# Side-chain changes in a nanobody designed against UPF0102 protein DCF84_02095

Target, UPF0102 protein DCF84_02095 from Bacteroidota: MKHKLGIIGERWAQLYLRQVGIMPIDQNVRYHGSEIDIIGLEKDCLVFIEVKTRRSHRYGWPESAVDSRKQAHMVQVARFYCDDMQWSSPTRFDVIALSLSGHMLSIYHIRDAFYPNLN

Starting nanobody (VHH): QVQLQESGGGLVQAGGSLRLSCAASGSISSRSIMGWYRQAPGKQREFVAISIGRRNKYAGSVKGRFTISRDNAKNTVYLQMNSLEPEDTAVYYCNVARDGSEYWGQGTQVTVSA

This is the structural model for those sequences.
Amino acid sequence: MKHKLGIIGERWAQLYLRQVGIMPIDQNVRYHGSEIDIIGLEKDCLVFIEVKTRRSHRYGWPESAVDSRKQAHMVQVARFYCDDMQWSSPTRFDVIALSLSGHMLSIYHIRDAFYPNLN
Amino acid sequence: QVQLQESGGGLVQAGGSLRLSCAASGSISSRSIMGWYRQAPGKQREFVAISIGRRNKYAGSVKGRFTISRDNAKNTVYLQMNSLEPEDTAVYYCNVARDGSEYWGQGTQVTVSA
């Protein structure tokens, strides 16, 4: 389901990110079966990014939210990533939602989509 | 405030090597992110190599050919570029990021002829 559309969406997300000053530096980072789609750098802030892509306006923008299980998985990968790098500067978690409808691509970027749950 | 001075660009034949240098004025903490980006005409700026945390990150197109290094005593970051290809032709920019701020050099042209 997310196979071709998800790949296309991630490509467009990377182009958008560069345009708004968030340089992609890693992608598809995995840790213990969990994954972060894109890791970007905005100045000295690491940005952990979930990309959501769909073909319908039917569900609107509520699908841009990240459920608590996915949040926990992303935090786990991000913590590993930061520990491995000995990172001590700011981090945040963003969502990029892309909607394809015919010829139209709509991009909705949620900065600071959630805050880490340490438990 | 940080001011950046790049050097080492130029014209080189494919297969050749160049070493870029970027000297920073002012204080740079060991936690500053220092790196190299490039932009070819009509294209978006892309990262080439960055020194970030205790790691170095490289764009896939330059892995194995380019090496970033830094000399904190000299406030200088280097980019050793080996096995250069015509597709590496671009303006190369030095970047330093710290404390929510970002500084760019003016850029140095690298041209790789076939």

The target site spans helical residues (Leu15, Arg18, Gln19, Tyr81, Asp84, Met85), strand residues (Met23 to Asp26, Leu41) and loops (Lys43, Asp44, Gln86 to Ser89). The nanobody meets it with its framework and all three CDR loops. Numbering is sequential along each chain rather than by an antibody scheme.

All structures and outcomes here are computational predictions, not measurements. Each mutant changes only the binder and is compared with the parent sequence, the best design up to that point.

## 1. Ser32Ala + Arg98Gln + Ser101Glu

Under Ser32Ala + Arg98Gln + Ser101Glu, predicted affinity rises. CDR1 position 32 has no stable contact before or after, while CDR3 positions 98 and 101 still only graze target Asp44 and Lys43, respectively. Binder Asp99 no longer lies close to the like charge of target Asp44, which may ease repulsion, but no single change can be credited. All three enter the parent sequence.

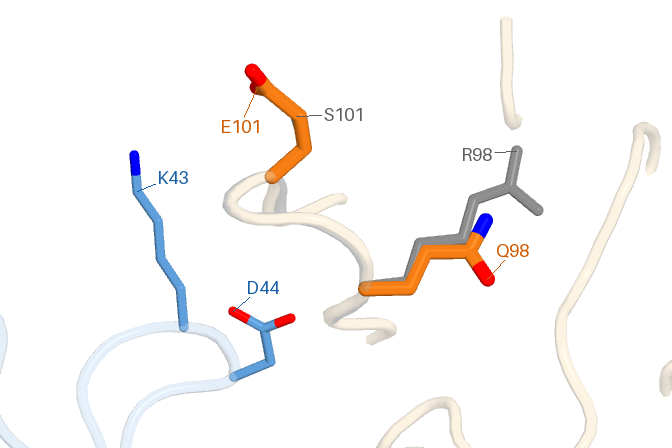
Arg98Gln and Ser101Glu beside target Lys43 and Asp44, with old side chains in gray, new ones in orange and target residues in blue. Only one of the repeated predictions is pictured each time, with dashes for its possible hydrogen bonds; the discussion ignores those that don't recur across predictions.

## 2. Ile50Val

Ile50Val likely leaves complex formation unaffected. In CDR2, isoleucine rests against target Ile25, whereas the shorter valine only brushes target Leu41. Binder Lys57 gains packing with target Tyr81, perhaps offsetting the loss. The parent sequence keeps Ile50.

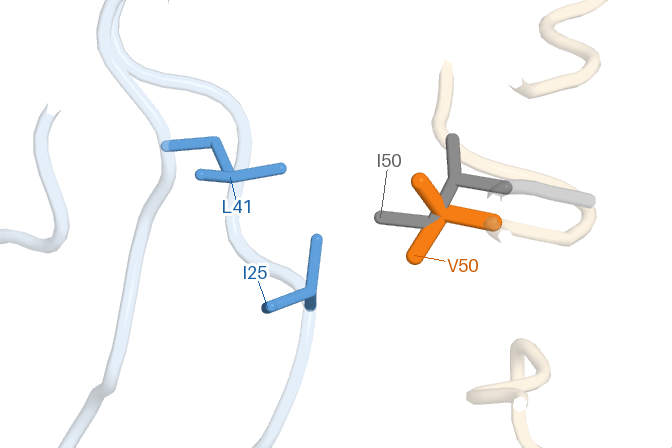
Ile50Val near target Ile25 and Leu41.

## 3. Asp99Tyr

With Asp99Tyr, the binder is predicted to hold the target about as strongly. Both residues hydrogen-bond to target Asp44 through the CDR3 backbone, which plausibly explains why an acid and an aromatic ring serve alike. Asp99 stays.

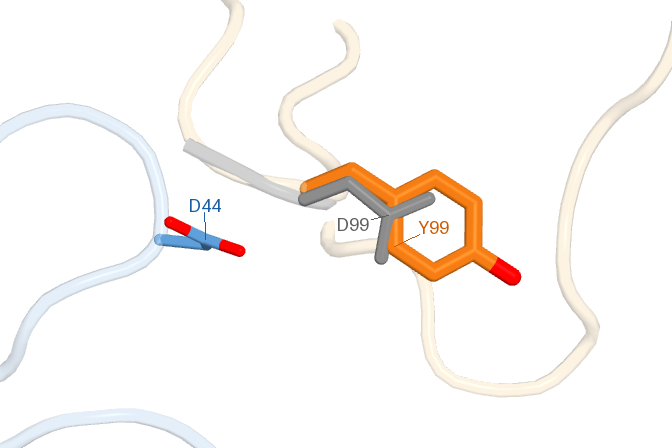
Asp99Tyr beside target Asp44.

## 4. Arg55Asn

Under Arg55Asn, computed affinity barely moves. This CDR2 position trades a salt bridge with target Asp84 for a hydrogen bond and still lies against target Met85. Binder Arg54 also loses its salt bridge to that aspartate, so charge pairing here appears dispensable. The change is not kept.

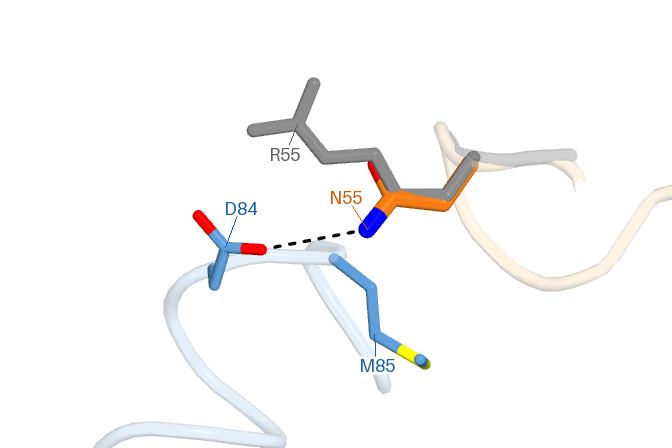
Arg55Asn with target Asp84 and Met85.

## 5. Ile50Tyr + Arg54Pro

Ile50Tyr + Arg54Pro likely disfavors complex formation strongly. The mutant cannot be placed reliably on the target, so its contacts are unknown. In the parent sequence, Ile50 meets target Ile25, and Arg54 engages target Asp84 to Gln86, including a bond between backbones with Met85. Tyrosine may crowd the interface, or proline, which lacks an amide hydrogen, may disrupt the CDR2 backbone. Both are discarded.

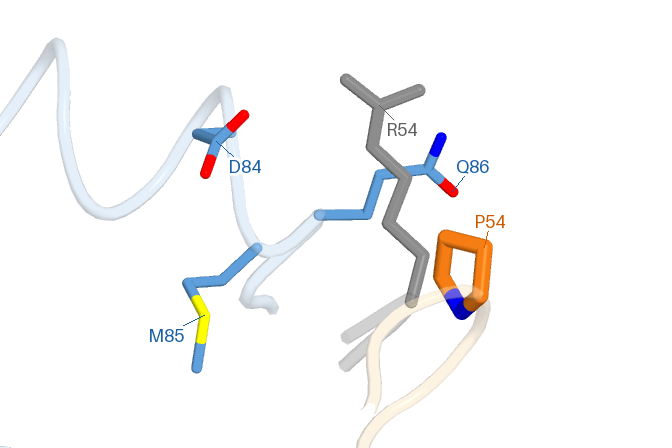
The site of Arg54Pro, with target Asp84, Met85 and Gln86.

## 6. Arg31Lys + Glu102Ser

Given Arg31Lys + Glu102Ser, the binder is expected to bind more strongly. CDR1 position 31 still just reaches target Ser88, and CDR3 position 102 still leans on target Lys43. These unchanged contacts do not explain the gain, which belongs to the pair. Both changes join the parent sequence.

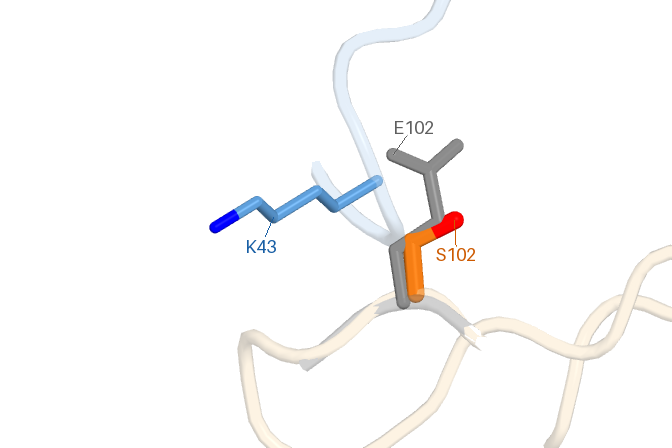
Glu102Ser beside target Lys43.

## 7. Ala97Tyr

Under Ala97Tyr, predicted affinity falls sharply. The CDR3 alanine fits against target Lys43 and Asp44, while tyrosine yields no dependable model of the complex. A space suited to a methyl group probably cannot take an aromatic ring. Ala97 is retained.

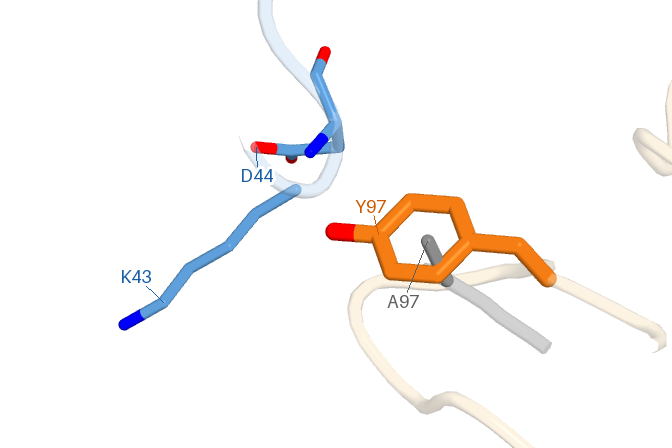
The site of Ala97Tyr, with target Lys43 and Asp44.

## 8. Arg54Ile + Arg55Gln + Ser102Pro

Arg54Ile + Arg55Gln + Ser102Pro likely disfavors complex formation. Ile54 preserves the contacts with target Met85 and Gln86 but loses the hydrogen bond to the target Asp84 backbone. Gln55 replaces the salt bridge to that aspartate with a hydrogen bond, Pro102 stays against target Lys43, and binder Ile52 leaves target Leu41. Removing both CDR2 charges or stiffening CDR3 could be responsible. None is kept.

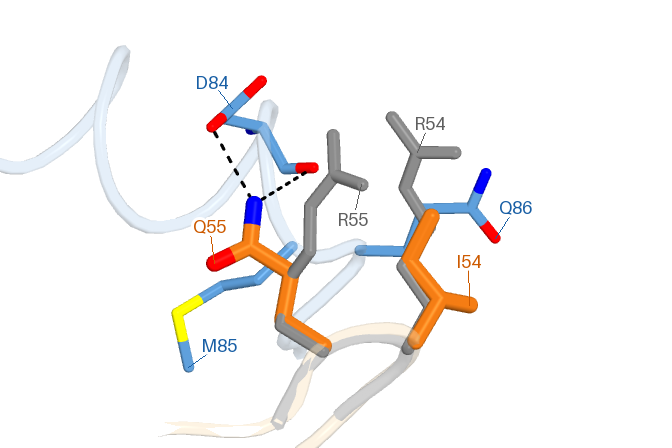
Arg54Ile and Arg55Gln with target Asp84, Met85 and Gln86.

## 9. Ile33Val + Arg54Ser

With Ile33Val + Arg54Ser, the binder is predicted to bind about as tightly. In CDR1, the shorter Val33 loses target Leu41 but retains Asp44 and Trp87. Ser54 gives up the bond to target Asp84 and the packing with Met85, yet keeps the link between backbones and adds its own hydrogen bond to the Met85 backbone. The exchanges may balance, and the parent sequence stands.

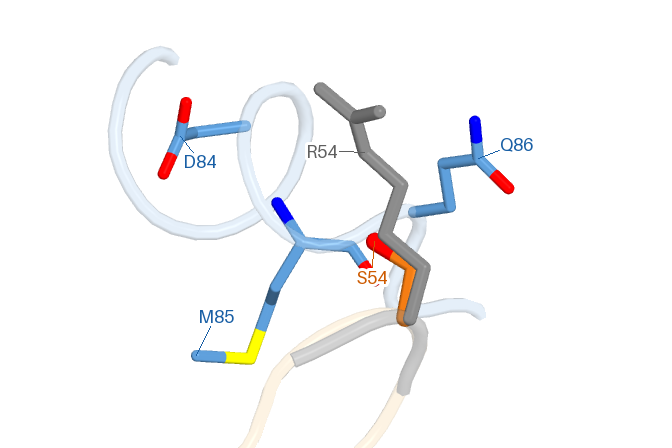
Arg54Ser with target Asp84, Met85 and Gln86.

## 10. Lys31Arg + Lys57Val + Glu101Tyr

Under Lys31Arg + Lys57Val + Glu101Tyr, modelled affinity drops steeply. Arg31 gains a hydrogen bond to target Ser88, but Tyr101 loses the light contact with target Lys43. At the end of CDR2, Val57 forfeits the salt bridge to target Asp26 and settles on target Ile25, which binder Ile50 no longer contacts. The lost charge pair is a plausible cause, though it is not isolated. All three are dropped.

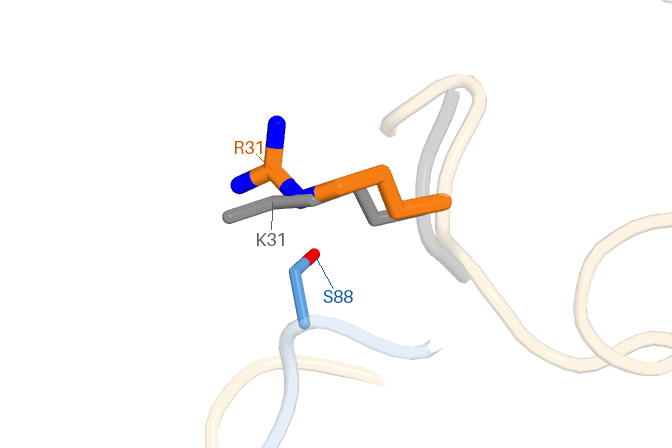
Lys31Arg beside target Ser88.

## 11. Lys31Arg + Ala97Arg

Lys31Arg + Ala97Arg likely disfavors complex formation by a wide margin. Arg31 again bonds to target Ser88, while Arg97 adds packing with target Leu41 and a hydrogen bond to the target Lys43 backbone. However, binder Phe47 and Ile50 leave target Ile25, the latter shifting to Met23, and binder Ser102 leaves target Lys43. Together with Ala97Tyr, this suggests that bulk at 97 displaces its neighbors, although Arg31 may contribute. Neither is adopted.

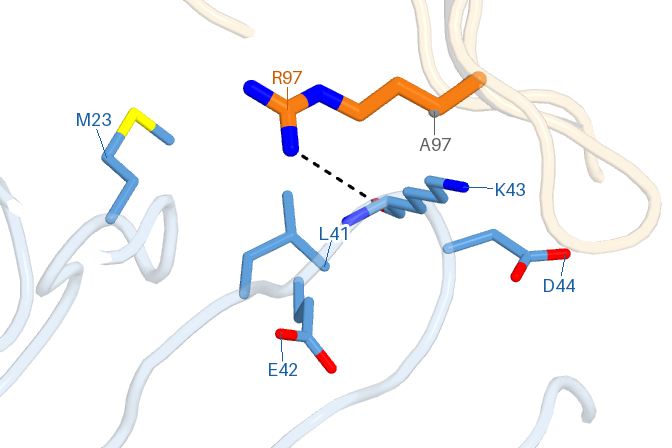
Ala97Arg among target Met23, Leu41, Glu42, Lys43 and Asp44.

## 12. Asp99His

Given Asp99His, the binder is expected to bind about as strongly. The backbone bond to target Asp44 persists, as it does with tyrosine. Binder Lys31 gains a hydrogen bond to target Ser88 without evident benefit. Asp99 remains.

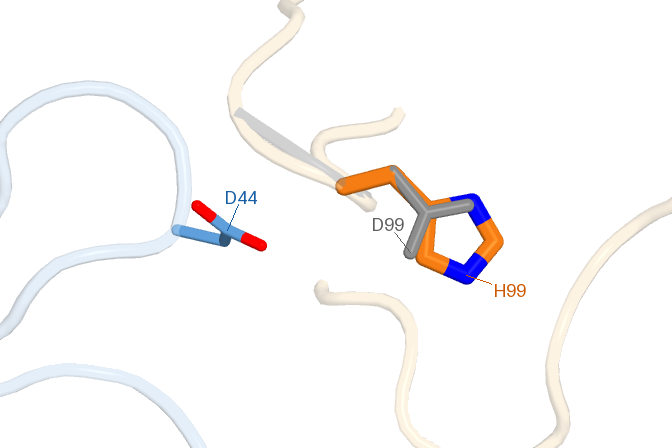
Asp99His beside target Asp44.

## 13. Arg54Met

Under Arg54Met, predicted affinity holds steady. Methionine loses the bond to the target Asp84 backbone but preserves the backbone link to target Met85 and the packing with Met85 and Gln86. Binder Lys57 also meets target Tyr81. Position 54 thus seems not to need a charge, though the change is not carried forward.

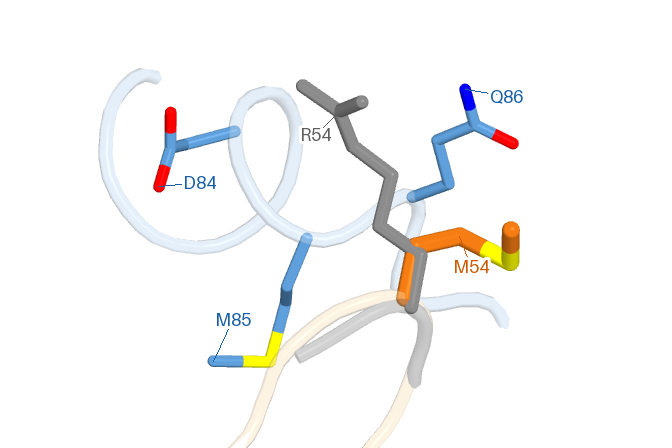
Arg54Met with target Asp84, Met85 and Gln86.

## 14. Ile50Leu + Asp99Val

Ile50Leu + Asp99Val likely has little effect on complex formation. Leu50 only skims target Ile25 and Leu41, while binder Lys57 gains a hydrogen bond to target Tyr81. Val99 maintains the backbone bond to target Asp44. Both positions again appear tolerant, and the parent sequence is unchanged.

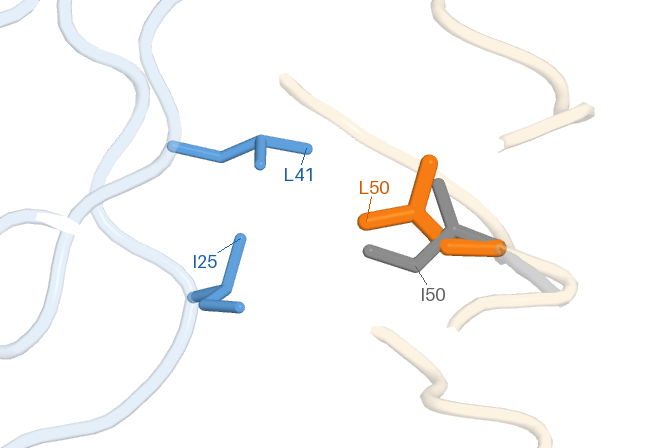
Ile50Leu near target Ile25 and Leu41.

## 15. Ile52Thr

With Ile52Thr, the binder is predicted to bind more strongly. The CDR2 isoleucine contacts target Leu41, Met85 and Trp87, whereas the smaller, more polar threonine keeps only Trp87. Binder Ile50 moves from target Ile25 to Leu41, binder Gln44 gains packing with target Leu15, and binder Arg55 reaches target Gln86. Binder Ile33 and Phe47 release target Leu41 and Met23, respectively. The benefit may come from this wider reseating. Thr52 enters the parent sequence.

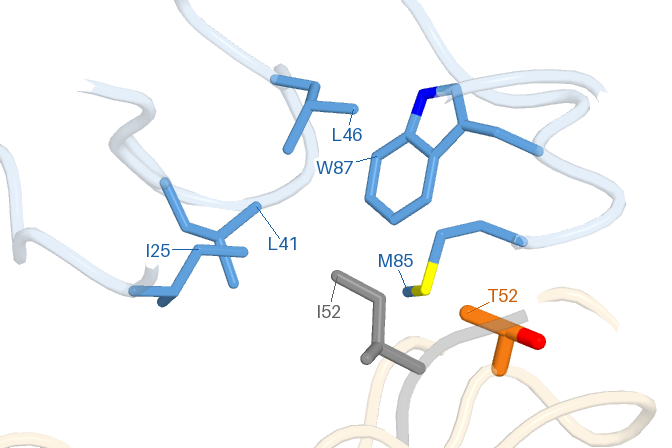
Ile52Thr among target Ile25, Leu41, Leu46, Met85 and Trp87.

## 16. Ile33Val + Thr52Leu + Gly100Ser

Under Ile33Val + Thr52Leu + Gly100Ser, computed affinity declines. Val33 keeps its contacts, Leu52 regains target Leu41 and Met85, and Ser100 in CDR3 adds a backbone bond to target Lys43. Binder Phe47, Arg54 and Arg55 recover earlier interactions, but Arg55 leaves target Gln86, and binder Gln44 loses its hydrogen bond and packing with target Leu15. Leucine may undo the seating that threonine allows, although the other changes could contribute. None is retained.

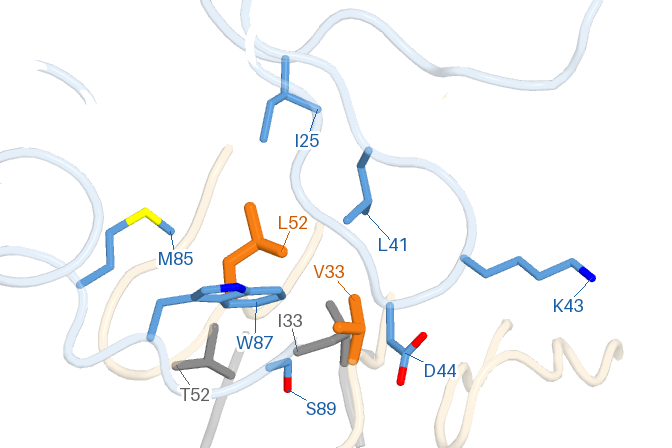
Ile33Val and Thr52Leu among target Ile25, Leu41, Lys43, Asp44, Met85, Trp87 and Ser89.

## 17. Ser30Asp + Ser102Asp

Ser30Asp + Ser102Asp likely leaves complex formation much as it is. CDR1 position 30 has no lasting target contact in either form. Asp102 rests on target Lys43 as serine does, with no salt bridge despite the opposite charges. Both serines stay.

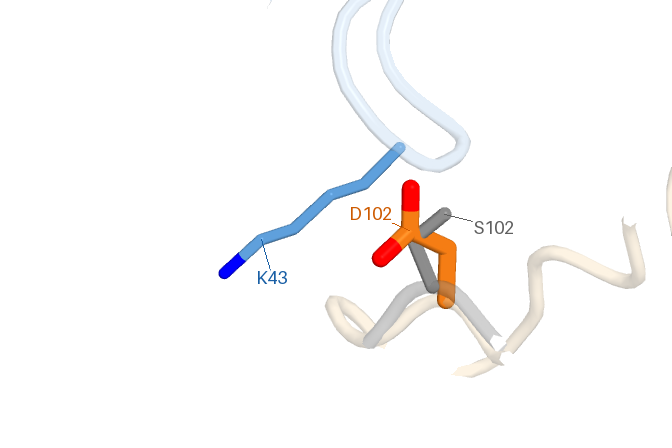
Ser102Asp beside target Lys43.

## 18. Ile33Leu + Arg55Lys

Given Ile33Leu + Arg55Lys, the binder is expected to bind about equally well. Leu33 exchanges target Asp44 for Leu41 and keeps Trp87. Lys55 loses the bond to the target Asp84 backbone but still lies along Met85 and Gln86. Similar side chains appear to preserve enough packing, and neither change is adopted.

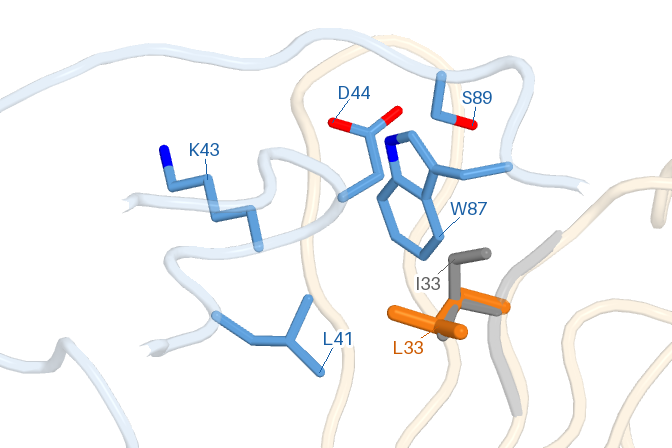
Ile33Leu among target Leu41, Lys43, Asp44, Trp87 and Ser89.

## 19. Thr52His + Arg54Tyr + Ser102Glu

Under Thr52His + Arg54Tyr + Ser102Glu, predicted affinity stays about level. His52 keeps target Trp87 and hydrogen-bonds to target Ser88, including its backbone. Tyr54 loses target Gln86, Glu102 remains on target Lys43, and binder Lys57 gains target Tyr81. Gains and losses may cancel, but a larger polar residue appears acceptable at 52. The parent sequence stands.

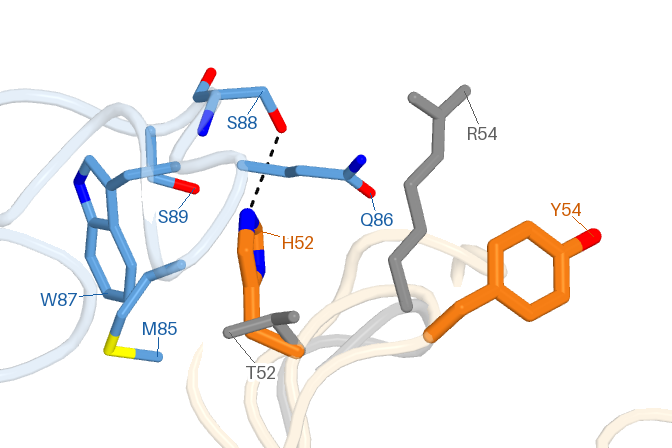
Thr52His and Arg54Tyr with target Met85, Gln86, Trp87, Ser88 and Ser89.

## The resulting design

The best design carries Arg31Lys + Ser32Ala + Ile52Thr + Arg98Gln + Ser101Glu + Glu102Ser. Its interface is modelled confidently, and it is predicted to bind far better than the starting nanobody.

Final sequence: QVQLQESGGGLVQAGGSLRLSCAASGSISSKAIMGWYRQAPGKQREFVAISTGRRNKYAGSVKGRFTISRDNAKNTVYLQMNSLEPEDTAVYYCNVAQDGESYWGQGTQVTVSA

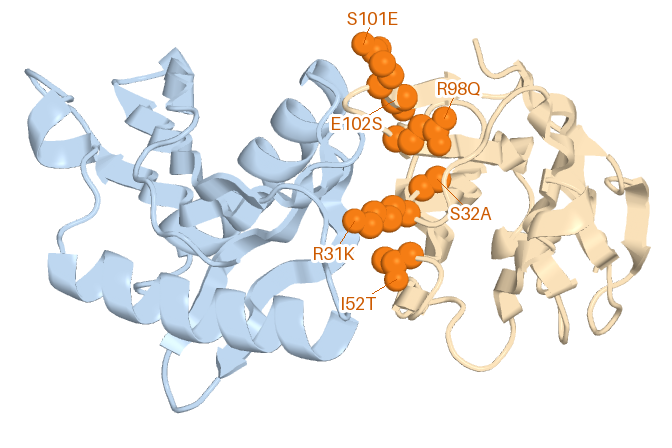
The final complex, with the target in pale blue, the binder in pale orange and side chains that differ from the start as orange spheres.

## What the target asks of a binder

The predictions favor nonpolar packing across the site: binder Tyr37 on target Met23, Phe47 on Ile25, and mid-sized aliphatic residues at 33 and 50 on Trp87 and Leu41. Binder Gln44 ties the framework to target Leu15 and Arg18. These framework residues are never varied, so their alternatives are unknown.

In CDR2, the predictions favor a polar residue at 52 against target Trp87, with threonine outperforming isoleucine. Lys57 appears worth keeping for its salt bridge to target Asp26. Binder positions 54 and 55, along target Asp84 to Gln86, each tolerate losing their charge.

In CDR3, they favor a small Ala97 against target Lys43 and Asp44, with the backbone at 99 and 100 bonding to Asp44. The side chain at 99 can vary widely, and 102 accepts serine or an acid.

The clearest thing to avoid is bulk at binder position 97. Tyr50, Pro54, Pro102, Leu52, Ser100, a return to Arg31, the loss of Lys57 and the joint loss of Arg54 and Arg55 also warrant caution, though they fare poorly only in combinations. Added contacts alone are an unreliable guide, because a residue that gains them may cost others elsewhere.